# Binding a mixed surface on a bacterial acetyltransferase

How do you cover a hydrophobic patch that has charged groups all around it? A binder has to bury the exposed methionine and leucine side chains while offering the neighbouring carboxylates and arginine something in exchange for water. That is the problem posed by this site on [ribosomal protein bS18]-alanine N-acetyltransferase from Pseudomonadota.

Here is the target: MLSAQVEILPLGHGDVDEMLAVEKGVYAFPWTRGNFVDSIVAGYSVWGCRVAGDLVGYFVVMLALDEAHLLNLSVTEKRQGMGFGALLLRHAMQSARRAGAVVLLLEVRRSNTRALALYEHFGFQQIGVRRDYYAAALGREDALVLQHVLEEVSG

And here is our 81-residue starting binder: QDDRDRITEEEYERTVAEVRRLLEELRAARGDRAERRRLLREIRSLMRRLMEYVRRPEALARHKAEHQELSEKIREAAREQ

Modelled complex:
């Protein structure tokens, strides 16, 4: 049962410590504090989902002309599989549309089956591969490059 | 293969200068649809090259901010006549 206290709000400098804590709990190769700070300073779209005040997840979207790039989409381990990733992704797409983007692009580890299932559900299409893009415990891992065309009018 | 096209900081600076020059040309080409399309195609190519730099951890924070600003200005100019 999802609470009526679910909120998606912009995040700023005061939220970096919370984002970093989530990031370190989810990834073997997390973003650094500097990556979050740089995103905020650059003016990227940074939003978080809170449940009863607790940060559950966040996204970072960079606008590059008419393309939006989803640089980070993360949900705490304890809240994964409960629909928060989908909720955040819908807001990321909305943020991108408001900024005038016509496509949303992302990279995802070939091995990240949960994320791939989420993106497939939303109709993302693979348009490329970046070989040996990600660090991994044994060498490097490919990134799949995915794209979703954003609609001008919500149907 | 895409990561082998990394540009240097100096190349980034030169490319930004070229994008800014083309943006001025785009604004001056009001009413010339063929020229505007040509300019936008060239601008898009350069902006993608800049994007590949700014998304990397080693990119300077000021370059990330500048790329975002340029994106906004180009988008505004493209919507204008």

Every structure and binding effect here is a computational prediction; nothing is measured.

The binder's second helix lays R44 and M47 against target L65, and M51 against target M62 and H69. Its R44, R48, E52 and R55 form salt bridges with target D66, E67, R130 and E107, respectively. The third helix runs past target D38, Y44, A64 and L65.

Each variant edits the best design so far. Edited positions always belong to the binder.

## D2S

Once D2S is made, the binder is predicted to grip the target more loosely than the starting design does. Neither side chain at this loop position keeps a steady target contact, so the interface offers no explanation. We keep aspartate.

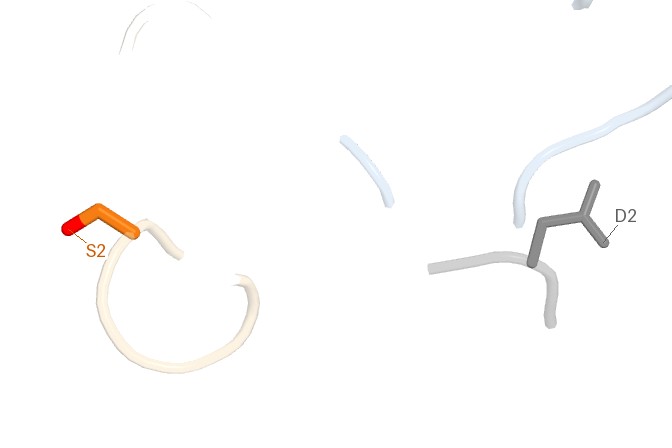
D2S, with the old binder laid onto the new pose, the old side chain gray and the new orange; target residues, blue in these close-ups, are too distant to appear. Throughout, dashed lines are the polar contacts of just the one model drawn; only those that persist from model to model count as bonds in the text.

## D3L, R44K and A61L

Swapped in together, D3L, R44K and A61L severely impair predicted binding. D3 has no steady partner, A61 grazes target D38, and R44 bridges to D66 while covering L65. Lysine may do those two jobs less well, but the variant has no reliable placement on the target, so we cannot read its contacts. We drop it.

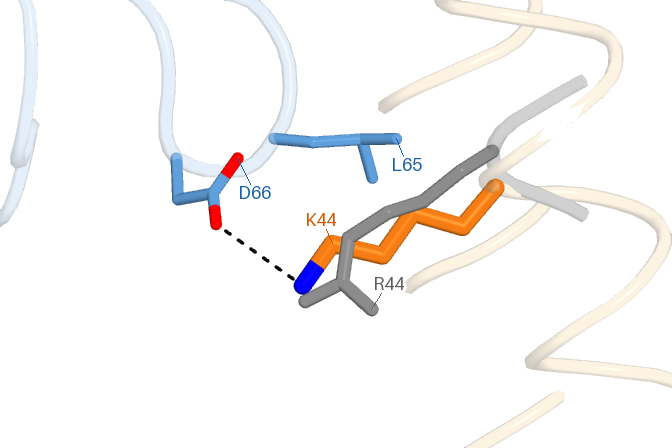
R44K beside target L65 and D66.

## V54Q, R55K and Q68Y

Once V54Q, R55K and Q68Y are introduced, we expect a much weaker binder. The edits put an amide near target M62, shorten the partner of E107, and bring a bulky ring to Y44. No convincing complex emerges, and we cannot single out a cause. The starting design stays.

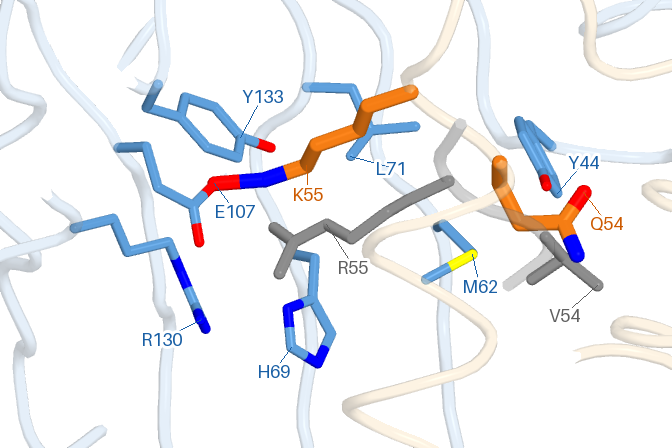
R55K and V54Q near target M62, E107 and R130.

## D2E, D3R, R55A and K64A

With D2E, D3R, R55A and K64A, the binder's modelled hold loosens greatly. The loop positions have no steady contacts to lose, but the alanines remove the charge facing target E107 and the side chain resting on D38. Stripping cations from an acidic surface plausibly explains the uncertain pose. We discard all four.

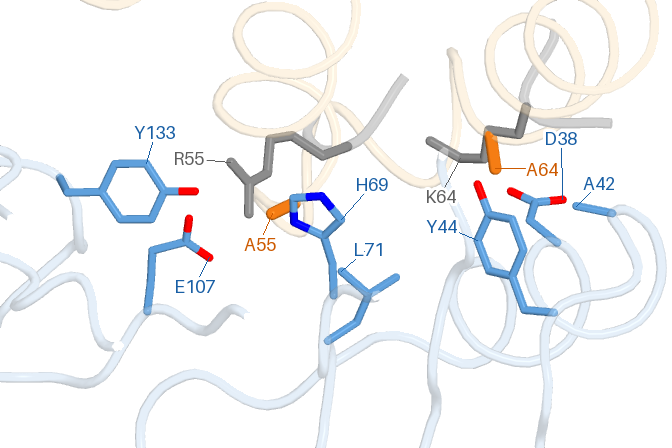
R55A and K64A near target E107 and D38.

## R44L, E52G, H67F and S71N

Make R44L, E52G, H67F and S71N, and the predicted grip is far looser. The salt bridges to target D66 and R130 become impossible, and glycine may destabilize the helix. The contacts of H67 with target A64 and S71 with the L65 backbone are also in play. With no dependable pose to separate these effects, we move on without them.

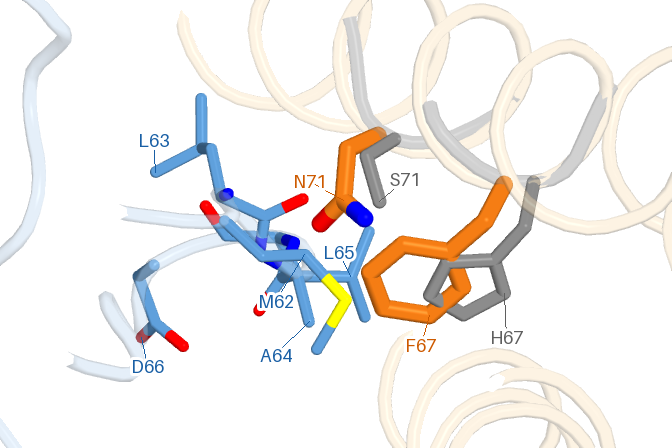
S71N and H67F overlaid on the earlier pose, near target A64 and L65.

## R55I

On its own, R55I sharply impairs computed binding and leaves the pose unresolved. Arginine pairs with target E107, though it sits near the like charge of R130. Isoleucine removes both attraction and repulsion, so the attraction seems to matter more. Arginine stays.

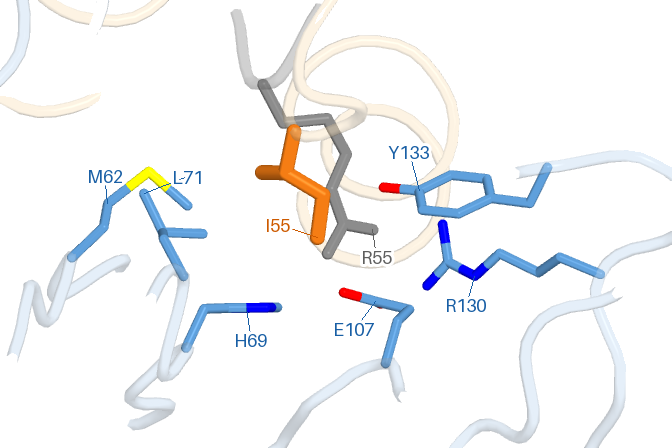
R55I near target E107 and R130.

## A61G, S71G and R75E

Once A61G, S71G and R75E are introduced, the binder is predicted to become far weaker. S71 hydrogen-bonds to the target backbone at L65, and R75 does so at A99 while leaning on L65. The replacements are poorly equipped for this, and two glycines may soften the third helix. No clear pose results, and we keep none.

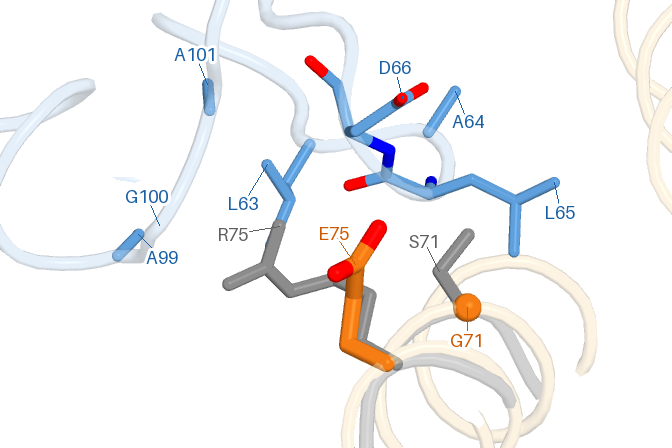
R75E and S71G overlaid on the earlier pose, near target L65 and A99.

## A61L

With A61L alone, the predicted hold tightens. Alanine only brushes target D38, whereas leucine lies against D38, V41 and A42, apparently filling spare room along that helix. Binder M51 gains contact with target A64 as H67 loses it, and V54 settles onto target M62. This becomes the best design so far, and it suggests that the earlier triple suffered from D3L, R44K or the combination.

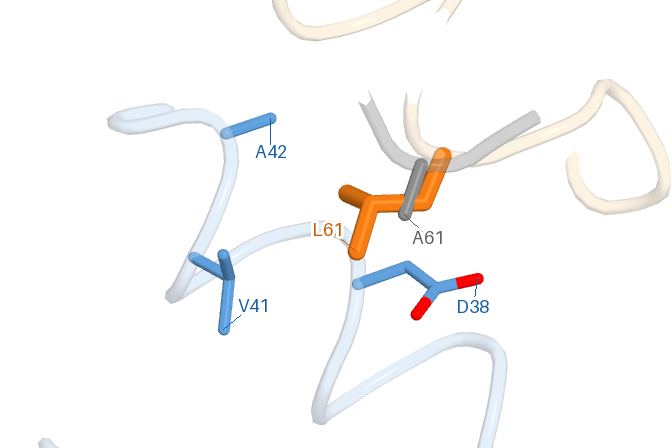
A61L against target D38, V41 and A42.

## D2Q, M51L, H67K and R75W

Once D2Q, M51L, H67K and R75W are made, we expect a far looser grip than the best design so far has. D2 and H67 touch the target only lightly, but M51 lies across target M62, A64 and H69, and R75 rests on L65. Branched leucine or bulky tryptophan might fit badly, though the pose is too uncertain to tell. We keep only A61L.

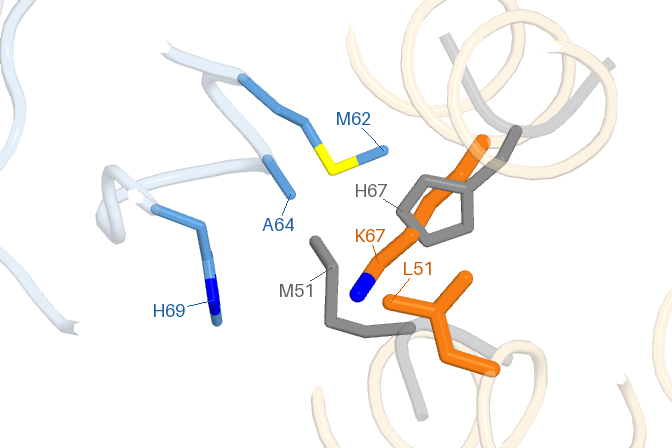
M51L and H67K overlaid on the earlier pose, near target M62, A64 and H69.

## E52F

Swapped into the best design so far, E52F badly impairs predicted binding, leaving no trustworthy pose. Glutamate pairs with target R130, and phenylalanine substitutes an uncharged ring between charged neighbours. The lost salt bridge, the added bulk or both could be responsible. Glutamate stays.

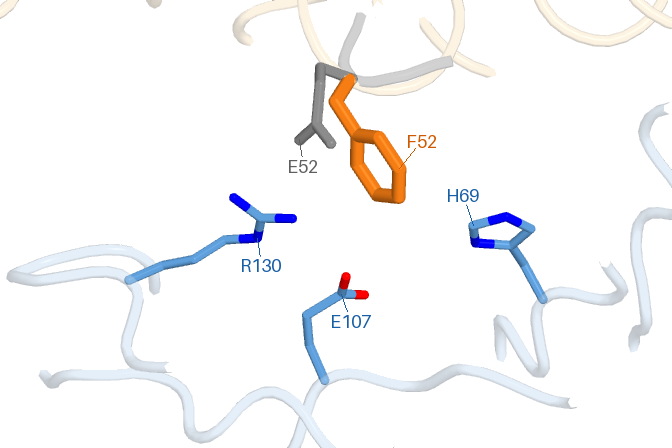
E52F overlaid on the earlier pose, near target H69, E107 and R130.

## M47F, V54M and P57S

Introduce M47F, V54M and P57S, and the modelled binder becomes much weaker, with no settled placement. M47 covers target L65 and V54 covers M62, so larger residues may crowd those contacts. P57 rests on target W31 and N35, with a backbone hydrogen bond to N35, and serine could relax that loop. We reject the set.

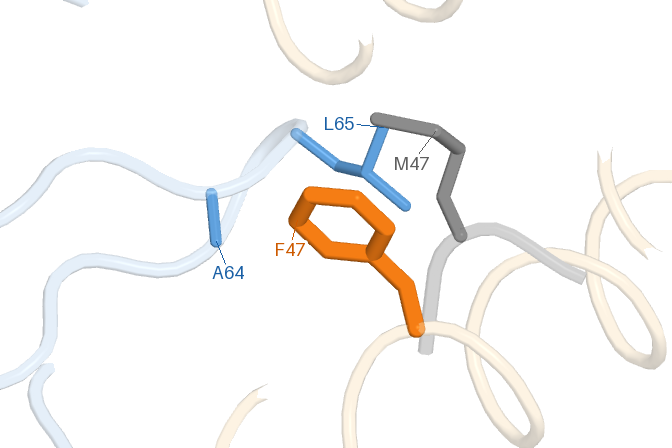
M47F near target A64 and L65.

## M51A, Q68T and S71N

With M51A, Q68T and S71N, the computed hold tightens. Alanine gives up most of methionine's contact with target M62, A64 and H69. Threonine trades packing on Y44 for a hydrogen bond to the A42 backbone. Asparagine keeps serine's bond to the L65 backbone and also packs against that residue.

Elsewhere, binder R55 reaches target M62, H67 regains A64, and R75 shifts from L65 to the A99 backbone. Perhaps the helices seat better, but no single edit can take the credit. We carry all three forward.

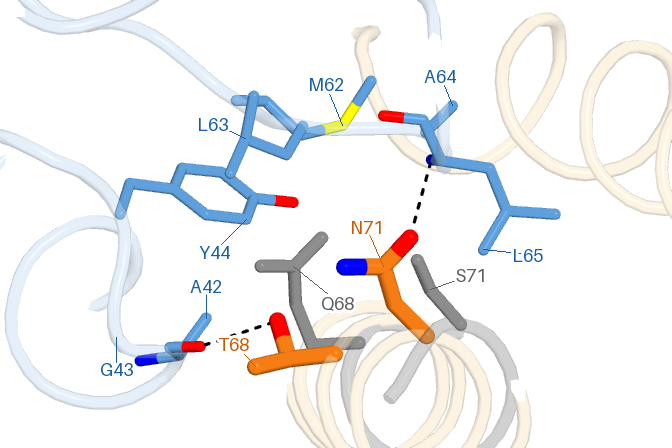
S71N and Q68T near target A42, Y44 and L65.

## A51Q, P57Y, L61V and A65W

Once A51Q, P57Y, L61V and A65W are made, the binder is expected to grip far more loosely. Three positions grow, facing target H69, W31 and A42, while valine shortens the side chain spanning D38, V41 and A42. Crowding and lost packing are both plausible, but no firm pose shows either. The best design so far stands.

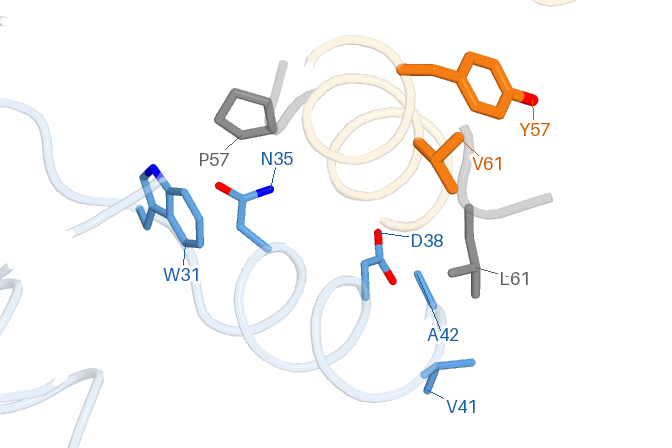
L61V and P57Y overlaid on the earlier pose, near target W31, N35, D38, V41 and A42.

## D3S, R55V and R56E

Swapped in, D3S, R55V and R56E greatly impair modelled binding and leave the placement in doubt. D3 has no steady contact and R56 only skims target Y133, but R55 packs on M62 and pairs with E107. Valine cannot form that pair, which echoes R55I, although the other edits may contribute. None is kept.

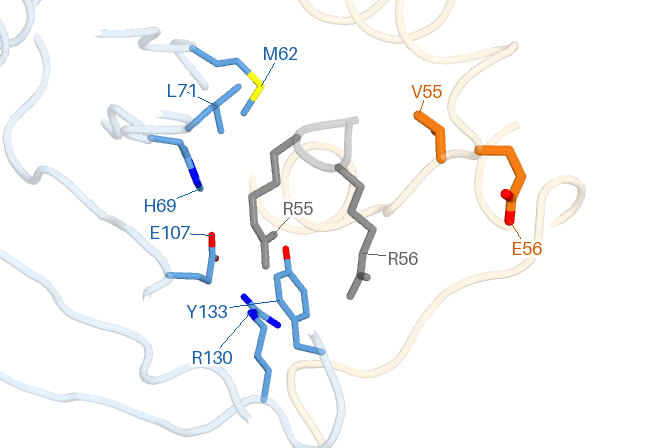
R55V and R56E overlaid on the earlier pose, near target M62, E107 and Y133.

## Q1L, R48H, R55K and R75N

Once Q1L, R48H, R55K and R75N are introduced, we have a tighter predicted binder. Lysine preserves the salt bridge to target E107, packs on M62 and L71, and no longer puts a like charge close to R130. Histidine still lies against E67, with a hydrogen bond replacing the salt bridge. Asparagine gives up the A99 backbone bond and just brushes L65, while position 1 remains without a steady partner. Binder A51 now rests on target H69.

Easing the repulsion is an attractive explanation, but R55K is never tested alone, and it appeared in a much weaker variant earlier. We carry all four forward.

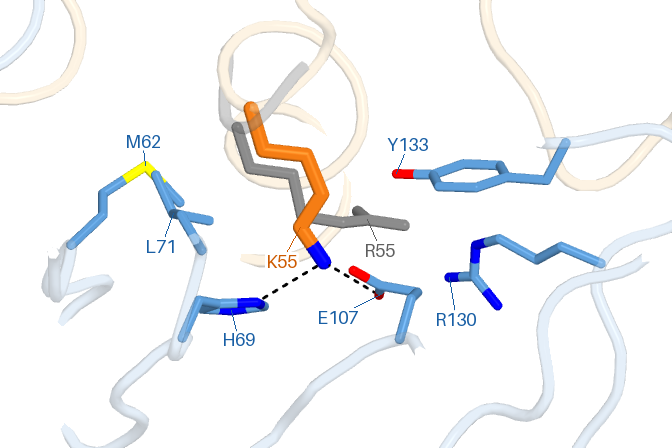
R55K among target M62, L71, E107 and R130.

## K55I

With K55I, the predicted hold loosens dramatically, and no credible pose remains. Lysine offers a hydrocarbon stem to target M62 and L71 and a charged tip to E107. Isoleucine offers only hydrocarbon, which again seems insufficient. Lysine stays.

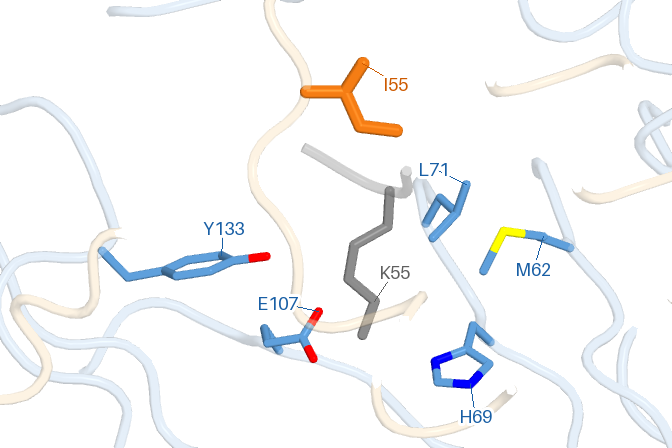
K55I overlaid on the earlier pose, near target M62, L71 and E107.

## A51L, E52D, K55N and H67M

Make A51L, E52D, K55N and H67M, and the computed grip is far looser than that of the best design so far. Leucine adds bulk at target H69, aspartate shortens the reach toward R130, asparagine removes the charge facing E107, and methionine replaces the ring on A64. The pose is unreliable, so any could be responsible. We discard them.

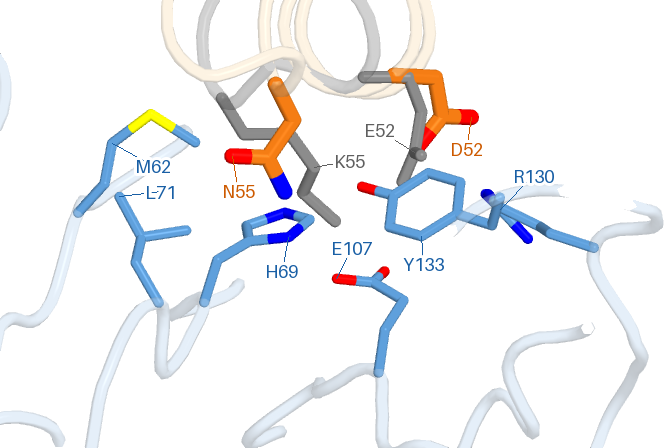
K55N and E52D overlaid on the earlier pose, near target H69, E107 and R130.

## What this target wants

The best design overall carries Q1L, R48H, M51A, R55K, A61L, Q68T, S71N and R75N. It is predicted to bind far better than the start, with a confidently modelled interface.

Here is its sequence: LDDRDRITEEEYERTVAEVRRLLEELRAARGDRAERRRLLREIRSLMHRLAEYVKRPEALLRHKAEHTELNEKINEAAREQ

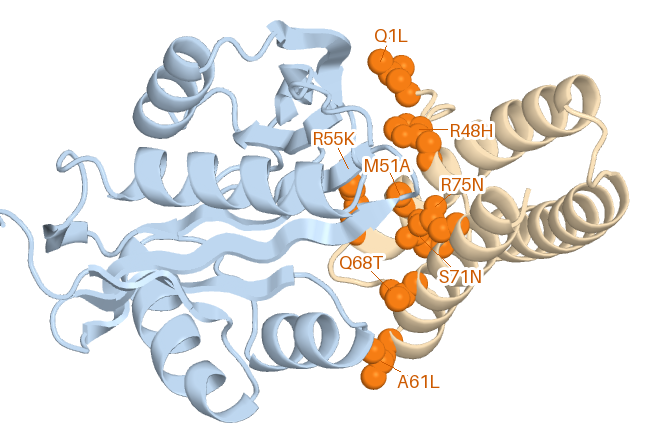
The final complex, with the target pale blue, the binder pale orange and side chains that differ from the start as orange spheres.

The predictions favor a long, positive side chain at binder position 55 for target E107, glutamate at 52 for R130, and leucine at 61 for the patch formed by D38, V41 and A42. Single edits support each of these.

The remaining preferences are less certain, resting on grouped edits and modelled contacts. Binder R44, M47 and I74 cover target L65, with R44 also pairing with D66. Binder H48 hydrogen-bonds to target E67, a small residue at 51 fits against H69, K64 lies on D38 and Y44, and H67 on A64. Compact polar residues at 68 and 71 meet the target backbone at A42 and L65.

Above all, the predictions argue against trading the charges at 52 and 55 for hydrophobic side chains, and more tentatively against helix glycines and added aromatic bulk. They favor extra hydrocarbon where there is room for it, with the surrounding polar groups still partnered.